The binder covered a long, mostly hydrophobic strip on the helices of an ESAT-6-like protein from Bacillota. Leucine, isoleucine, methionine and aromatic side chains formed the floor of this surface, with charged residues along its edges. Every structure and every effect on binding described here was a computed estimate, not a laboratory measurement.

Target sequence: MDMEGILKVTPEHLLQTSGEFNNIGGQIRSLSEEMLSLIRGLSAVWEGEAAAAYGSKFDALSPDMDRLYRMVQEHVQDLQEMAGEYQKAESGSLEQGSGLESGIIV

Starting binder sequence: MEEEEEKEKEKRSKLRELARRLIKPVRYIIQQAPFLPGISGEELEFLTSRLKEFLKILNKIAKI

A model of the two together, with the target as the first chain:
Amino acid sequence: MDMEGILKVTPEHLLQTSGEFNNIGGQIRSLSEEMLSLIRGLSAVWEGEAAAAYGSKFDALSPDMDRLYRMVQEHVQDLQEMAGEYQKAESGSLEQGSGLESGIIV
Amino acid sequence: MEEEEEKEKEKRSKLRELARRLIKPVRYIIQQAPFLPGISGEELEFLTSRLKEFLKILNKIAKI
């Protein structure tokens, strides 16, 4: 589903986007941890190979990946809060007048 | 001896597969990060630069 060129924000779009980020962020963290475990188990055997060099670089990124995951989660929460705010405003506007577009301030 | 060598081959193969599985998810986050509501320029630069470095490592691991 392509939403390119569409600038209108809806509660449904915000919730869908937050769900996608949450799922993908969790996927990245889970797979990264599994890779780190494998790399650490292999580094004792892979002396002098690319695995040892990449293991060191991968391990050095681990604290940055934790920070990135938390940052993504914070923005996912912000998206969910924004969707809730739009839903409240949308419900209030619908009760006052049907057919009105979003953007009406109550 | 051969058993340990075979287990190491399996671990390397698993590692390559995991790296390949991560490439698309990481690219997605990089591509969508500029559209996050409220993201600061500092957060965006940090997120994209670290994930791009991560992609470089993933691409290399996928080929070992």
């Amino acid at each position: 589903m392509d939403m390119e060129g569409i600038l209108k924000v809806t509660p449904e779009h915000l919730l869908q986007t937050s769900g996608e980020f949450n799922n993908i962020g969790g996927q990245i963290r889970s797979l990264s941890e599994e890779m780190l475990s494998l790399i650490r188990g292999l580094s004792a055997v892979w002396e002098g190979e690319a695995a040892a060099a990449y293991g060191s670089k991968f391990d050095a990124l681990s604290p940055d990946m934790d920070r990135l995951y938390r940052m993504v989660q914070e923005h996912v929460q912000d998206l969910q809060e924004m969707a809730g705010e739009y839903q409240k405003a949308e419900s209030g506007s619908l009760e006052q007048g049907s057919g009105l577009e979003s953007g009406i301030i109550v | 001896m051969e058993e340990e060598e075979e287990k190491e081959k399996e671990k390397r193969s698993k590692l390559r597969e995991l790296a390949r599985r991560l490439i698309k998810p990481v690219r997605y986050i990089i591509q969508q990060a500029p559209f996050l509501p409220g993201i600061s320029g500092e957060e965006l630069e940090f997120l994209t630069s670290r994930l791009k470095e991560f992609l470089k490592i993933l691409n290399k691991i996928a080929k070992i």

The binder laid two helices, joined by a loop, along this strip. Each design carried edits to the binder and was compared with its parent, the best design up to that point.

The first design carried R21Q. In the binder's first helix, Arg21 rested against target Leu31. Swapped into the parent, the edit did not alter predicted binding. Glutamine only grazed target Gln27 and Leu31, suggesting that neither the charge nor the packing of the arginine contributed much. The parent was kept.

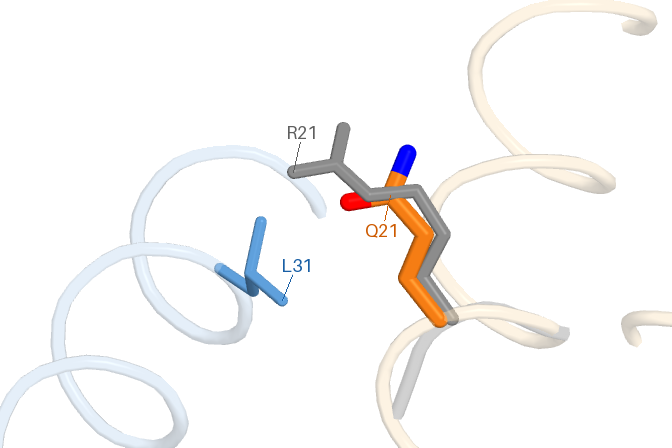
R21Q beside target Leu31, with the old side chain in gray, the new one in orange and target residues in blue. Dashes in these pictures mark polar contacts in a single prediction; some don't hold up in repeat predictions, and the text doesn't count them.

E8D shortened Glu8, which lay near the start of the same helix and touched target Val45. In this variant, modelled recognition of the target equalled that of the parent. Aspartate touched target Leu42 as well as Val45, so side-chain length seemed to matter little at this edge. The edit was not carried forward.

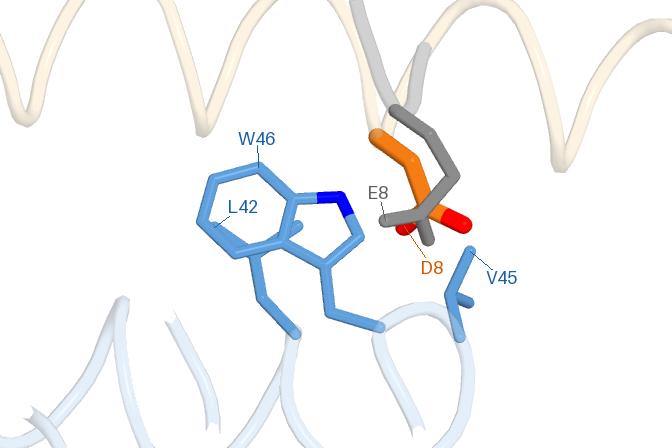
E8D with target Leu42, Val45 and Trp46.

F46M replaced Phe46 of the binder's second helix, whose ring packed against target Arg67, Leu68 and Met71. The prediction was that binding deteriorated. No reliable pose emerged, so the methionine's contacts could not be read. A broad, rigid ring may have covered this patch better than a flexible chain could. Phenylalanine stayed.

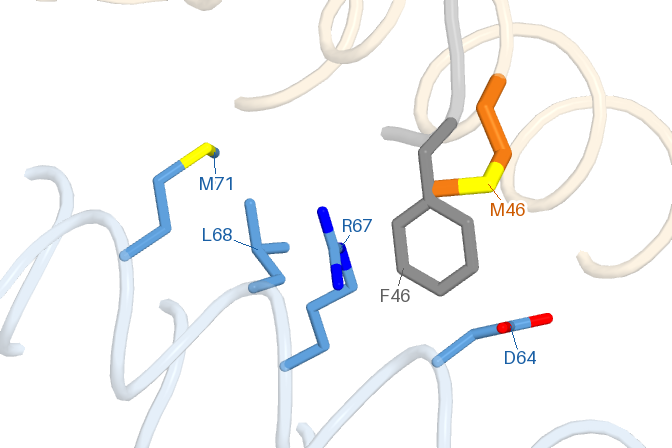
F46M with target Asp64, Arg67, Leu68 and Met71.

L15M+I61W changed both helices. Binder Leu15 sat among target Met35, Leu38, Ile39 and Trp46, while binder Ile61 touched target Met35. The predicted outlook for binding was negative, and the pair was dropped. Again the placement of the binder was uncertain. Tryptophan may have been too bulky, or methionine a poorer fit than leucine, but the two effects could not be separated.

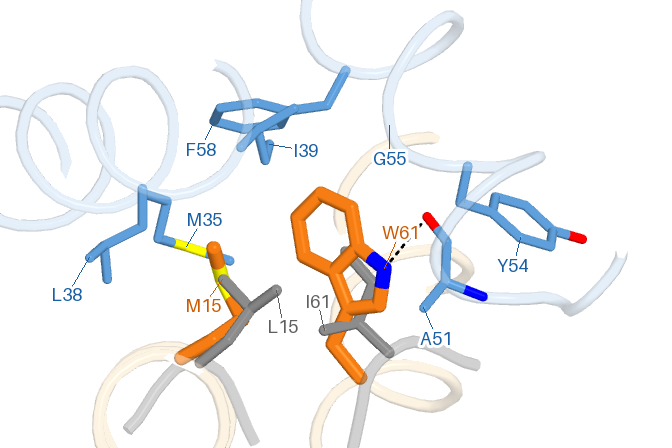
L15M+I61W with target residues including Met35, Leu38, Ile39, Tyr54 and Phe58.

F54M replaced another ring on the second helix, Phe54, which lay against target Phe58, Leu61 and Met65. With the parent as reference, computed affinity increased greatly. Methionine kept target Leu61 and Met65 and exchanged Phe58 for Asp64. Elsewhere, binder Leu58 reached target Phe58, binder Leu22 reached target Ser32 and binder Glu43 packed against target His75, although binder Phe46 and Leu47 lost target Met71 and Leu68, respectively. A slimmer hydrophobic side chain probably let the helices settle more comfortably. This design became the parent.

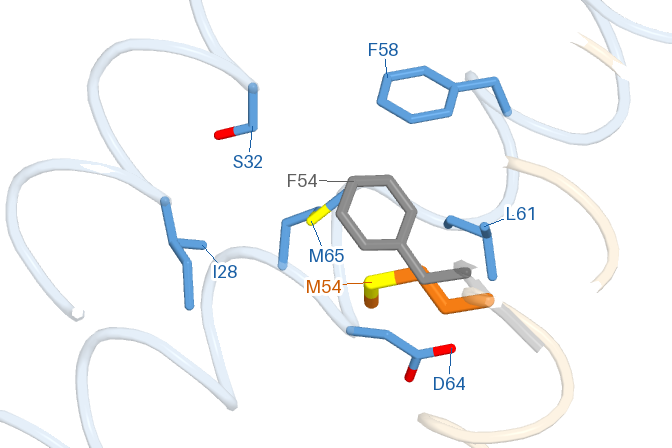
F54M with target residues including Phe58, Leu61, Asp64 and Met65.

K60Y+I61V altered the end of the second helix, where Lys60 touched target Tyr54, and Ile61 now packed against target Met35, Tyr54 and Phe58. The predicted verdict was much weaker binding. Tyrosine packed against target Ala51 and Tyr54 and formed a hydrogen bond to the Ala51 backbone, but valine barely reached Met35. Binder Leu58 also lost target Phe58. Underfilling the hydrophobic site at position 61 was a plausible cause, though the tyrosine could have contributed. Neither edit was kept.

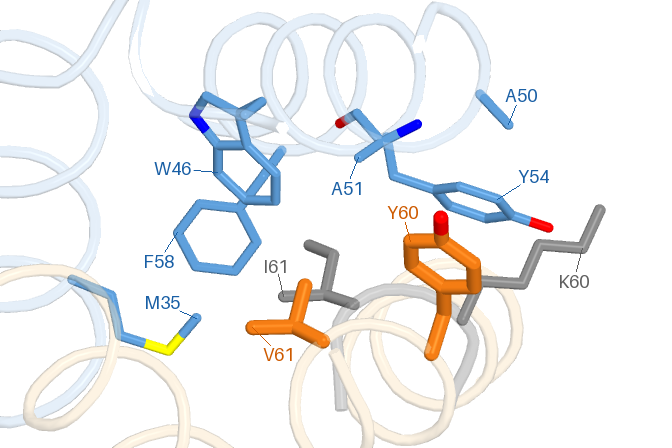
K60Y+I61V with target residues including Met35, Ala51, Tyr54 and Phe58.

The next design was E43D+M54I. Binder Glu43 packed against target Met71 and His75, formed a hydrogen bond to His75 and lay near the like charge of target Glu74. Binder Met54 touched target Leu61, Asp64 and Met65. Introduced into the parent, the pair left predicted binding about the same. Aspartate kept Met71 and the hydrogen bond while avoiding Glu74, and isoleucine had the same partners as methionine. Unless the effects cancelled, position 54 accepted either nonaromatic hydrophobic residue. The parent stood.

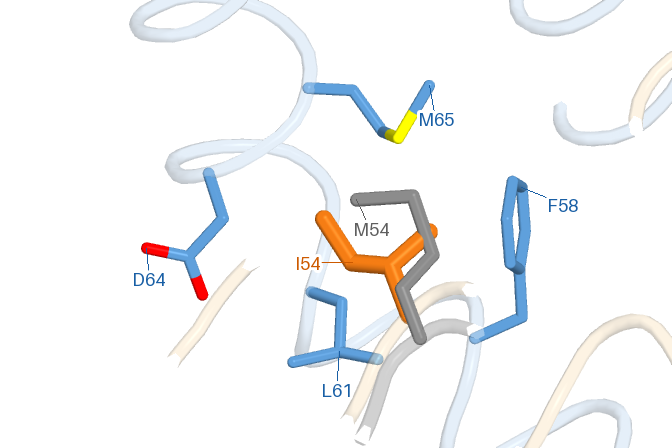
M54I with target Phe58, Leu61, Asp64 and Met65.

K60E reversed the charge of binder Lys60, the neighbor of target Tyr54. Recognition of the target by this variant was predicted to match that of the parent. Glutamate gave up Tyr54 for a salt bridge with target Lys57, while binder Ala19 and Ile61 lost target Met35. The ion pair may have merely offset the lost packing, and the edit was not retained.

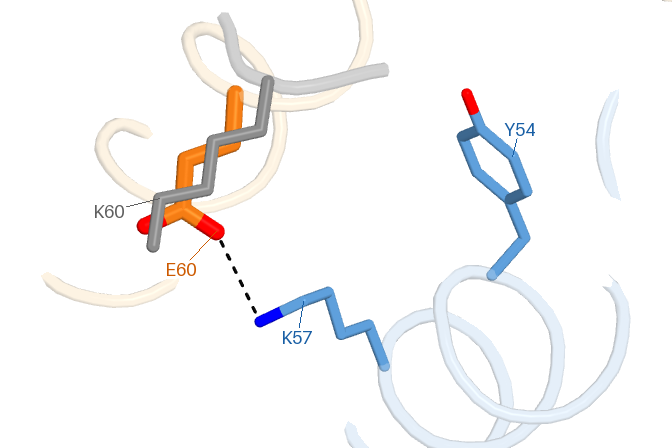
K60E with target Tyr54 and Lys57.

L22Y+L47F put an aromatic ring on each helix. Binder Leu22 was surrounded by target Ile28, Leu31, Ser32 and Met65, whereas binder Leu47 only brushed target Met71. In the prediction, binding deteriorated sharply, and no dependable pose was found. A large ring with a polar hydroxyl would be hard to fit into the enclosed site at position 22, but crowding by Phe47 could not be excluded. Both leucines stayed.

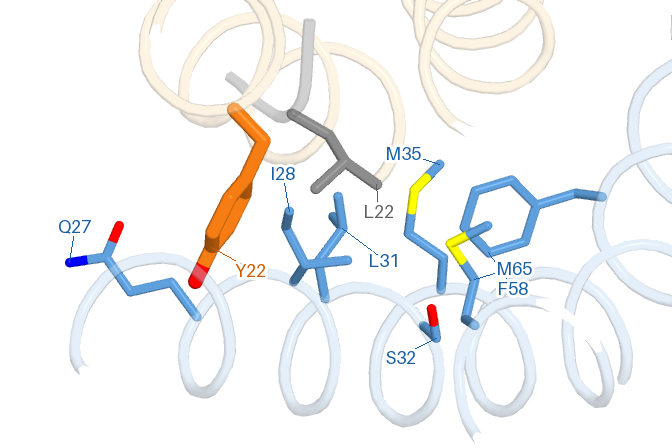
L22Y with target residues including Ile28, Leu31, Ser32 and Met65.

E43D+I57L again shortened binder Glu43, next to target Met71 and His75, and also changed binder Ile57, which packed against target Lys57 and Leu61. The computed outlook was unfavorable, and the parent was kept. This time aspartate formed a salt bridge with target Arg67 and lost the hydrogen bond to His75. Leucine touched target Tyr54 and Lys57 but not Leu61. Since E43D had been tolerated alongside M54I, suspicion fell on the leucine's different branching, although the aspartate's altered contacts left room for doubt.

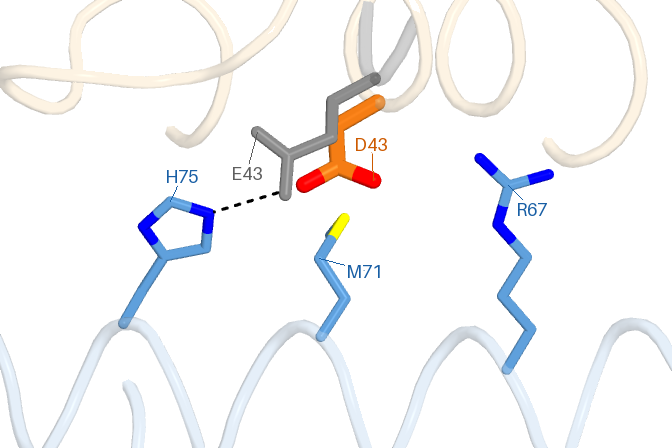
E43D with target Arg67, Met71 and His75.

R21T+F46L replaced binder Arg21, against target Leu31, and binder Phe46, now against target Asp64, Arg67 and Leu68. Relative to the parent, predicted affinity decreased steeply, and the pair was discarded. The pose was too uncertain to interpret. The earlier result with F46M pointed toward loss of the ring, but threonine is a poor helix former and may have added to the cost.

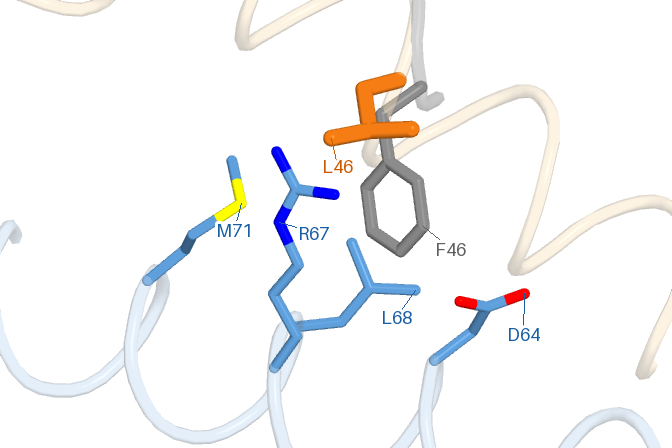
F46L with target Asp64, Arg67, Leu68 and Met71.

L22I+P25K changed the middle of the first helix. Leu22 occupied its site among target Ile28, Leu31, Ser32 and Met65, and Pro25 touched target Ile24, Gln27 and Ile28. The modelled verdict was far poorer binding. The binder shifted, bringing isoleucine against target Glu34, Met35 and Leu38. Lysine touched target Leu31 and formed a hydrogen bond to Ser30 and a salt bridge with Glu34, while binder Leu18 lost target Glu34 and Met35. The new polar contacts apparently did not repay the disturbed packing, and neither edit was adopted.

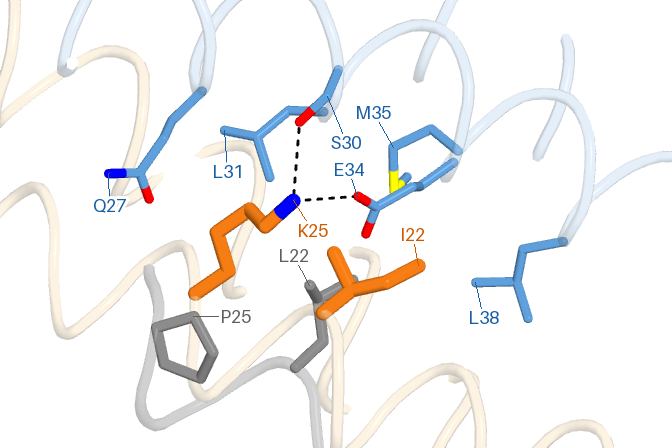
L22I+P25K with target residues including Ser30, Leu31, Glu34 and Met35, with the old binder laid onto the new pose.

E8K+P25R added two positive charges. Binder Glu8 touched target Val45 and lay near the like charge of target Glu49, and binder Pro25 again started against target Ile24, Gln27 and Ile28. Placed in the parent, these edits did not appreciably change predicted binding. Lys8 kept Val45, and arginine engaged target Ser30, Leu31 and Glu34 as lysine had, again in a shifted pose. Binder Arg12 gained a hydrogen bond to the target Val45 backbone, while binder Leu15 lost target Met35. A shift was therefore not necessarily costly, which hinted that L22I had mattered in the preceding design. The parent stayed.

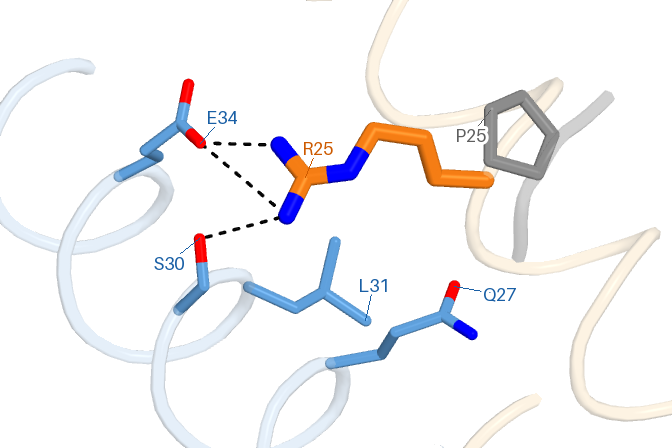
P25R with target Gln27, Ser30, Leu31 and Glu34, with the old binder laid onto the new pose.

L18V+I29F made one first-helix residue smaller and another larger. Leu18 packed against target Glu34 and Met35, and Ile29 against target Phe21, Ile24, Leu68 and Val72. Predicted recognition of the target was poorer than in the parent. Valine kept both partners and added target Leu31, and phenylalanine traded target Leu68 for Ile28. Binder Pro25 lost target Ile28, and binder Tyr28 lost its hydrogen bond to target Glu20. The ring may have displaced its neighbors, or valine may have weakened the helix. The pair was rejected.

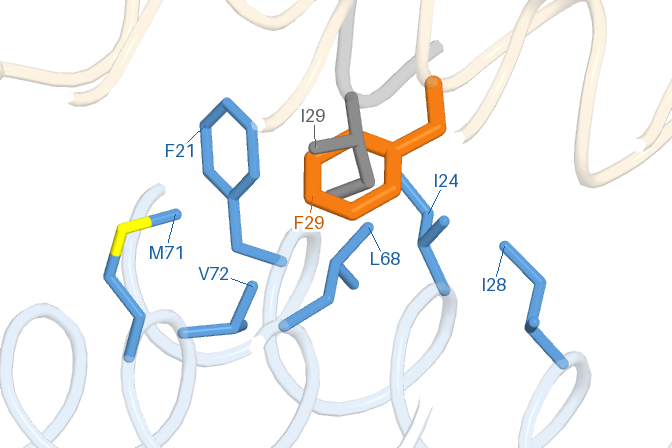
I29F with target residues including Phe21, Ile24, Ile28, Leu68 and Val72.

Q32K+L47M changed Gln32, late in the first helix against target Phe21, and Leu47, which barely met target Met71 from the second helix. The prediction was that binding improved. Lysine still touched Phe21, and methionine packed against target Leu68. Binder Ile39, Phe46 and Met54 regained target His75, Met71 and Phe58, respectively, while binder Leu22 lost target Ser32. Methionine's longer reach offered a likely explanation, but neither edit was tested alone. This design became the parent.

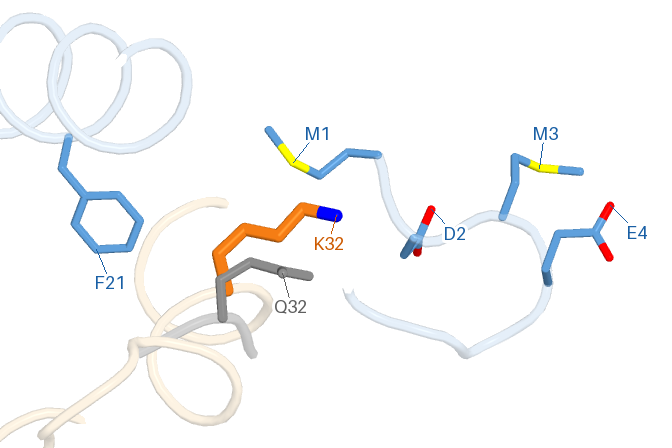
Q32K with target Met1, Asp2, Met3, Glu4 and Phe21.

E8L made binder Glu8, beside target Val45, hydrophobic. The predicted outlook for binding was neutral. Leucine only skimmed target Leu42, probably lying too far out to bury much surface, in keeping with the tolerance seen earlier at this position. The edit was left out.

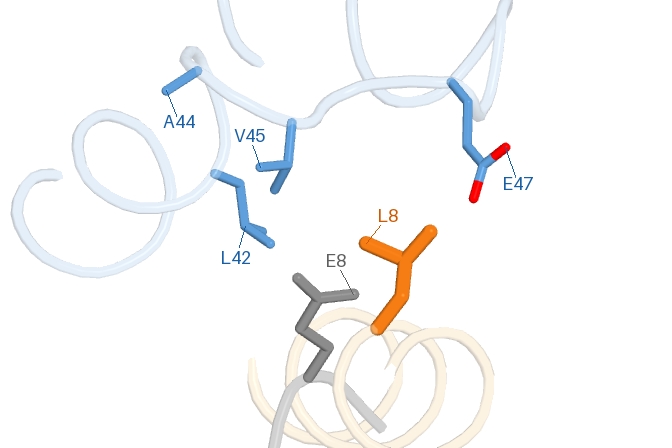
E8L with target Leu42, Ala44, Val45 and Glu47.

E43K reversed the charge of binder Glu43, which touched target Met71, formed a hydrogen bond to target His75 and sat near target Glu74. Compared with the parent, computed affinity decreased. Yet lysine kept the hydrogen bond and formed salt bridges with target Glu74 and Asp78. Binder Pro37 exchanged target Met82 for Leu14, but the contacts did not clearly explain the decline. Glutamate was retained.

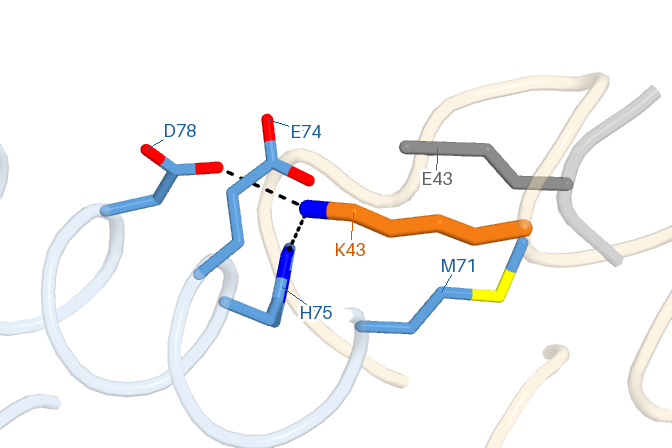
E43K with target Met71, Glu74, His75 and Asp78.

The best design overall was Q32K+L47M+F54M. It had a confidently modelled interface and was predicted to bind far better than the starting binder.

Final binder sequence: MEEEEEKEKEKRSKLRELARRLIKPVRYIIQKAPFLPGISGEELEFMTSRLKEMLKILNKIAKI

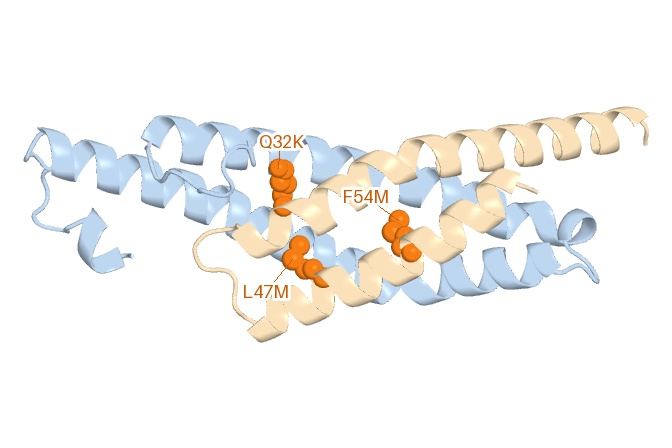
The final complex, with the target in pale blue, the binder in pale orange and side chains that differ from the start as orange spheres.

For this target, the predictions favored closely fitted hydrophobic side chains along both binder helices. On the first, Leu15, Leu18, Leu22 and Ile29 covered the strip from target Trp46 through Met35 and Ile28 to Phe21. On the second, they favored an aromatic ring at position 46 over target Leu68 and Met71, methionine at 47 (tested together with Lys32), and methionine or possibly isoleucine at 54 against target Leu61 and Met65. Isoleucines at 57 and 61 completed the packing around target Phe58, and an acidic residue at 43 suited the edge at target His75.

The predictions argued against removing the ring at position 46, keeping one at 54, or placing lysine at 43. Designs that resized or reshaped positions 15, 18, 22, 29, 57 or 61 also fared worse, although always with paired edits. Positions 8, 21 and 60 tolerated the single edits tried, and no design that added a salt bridge along the edge improved predicted binding.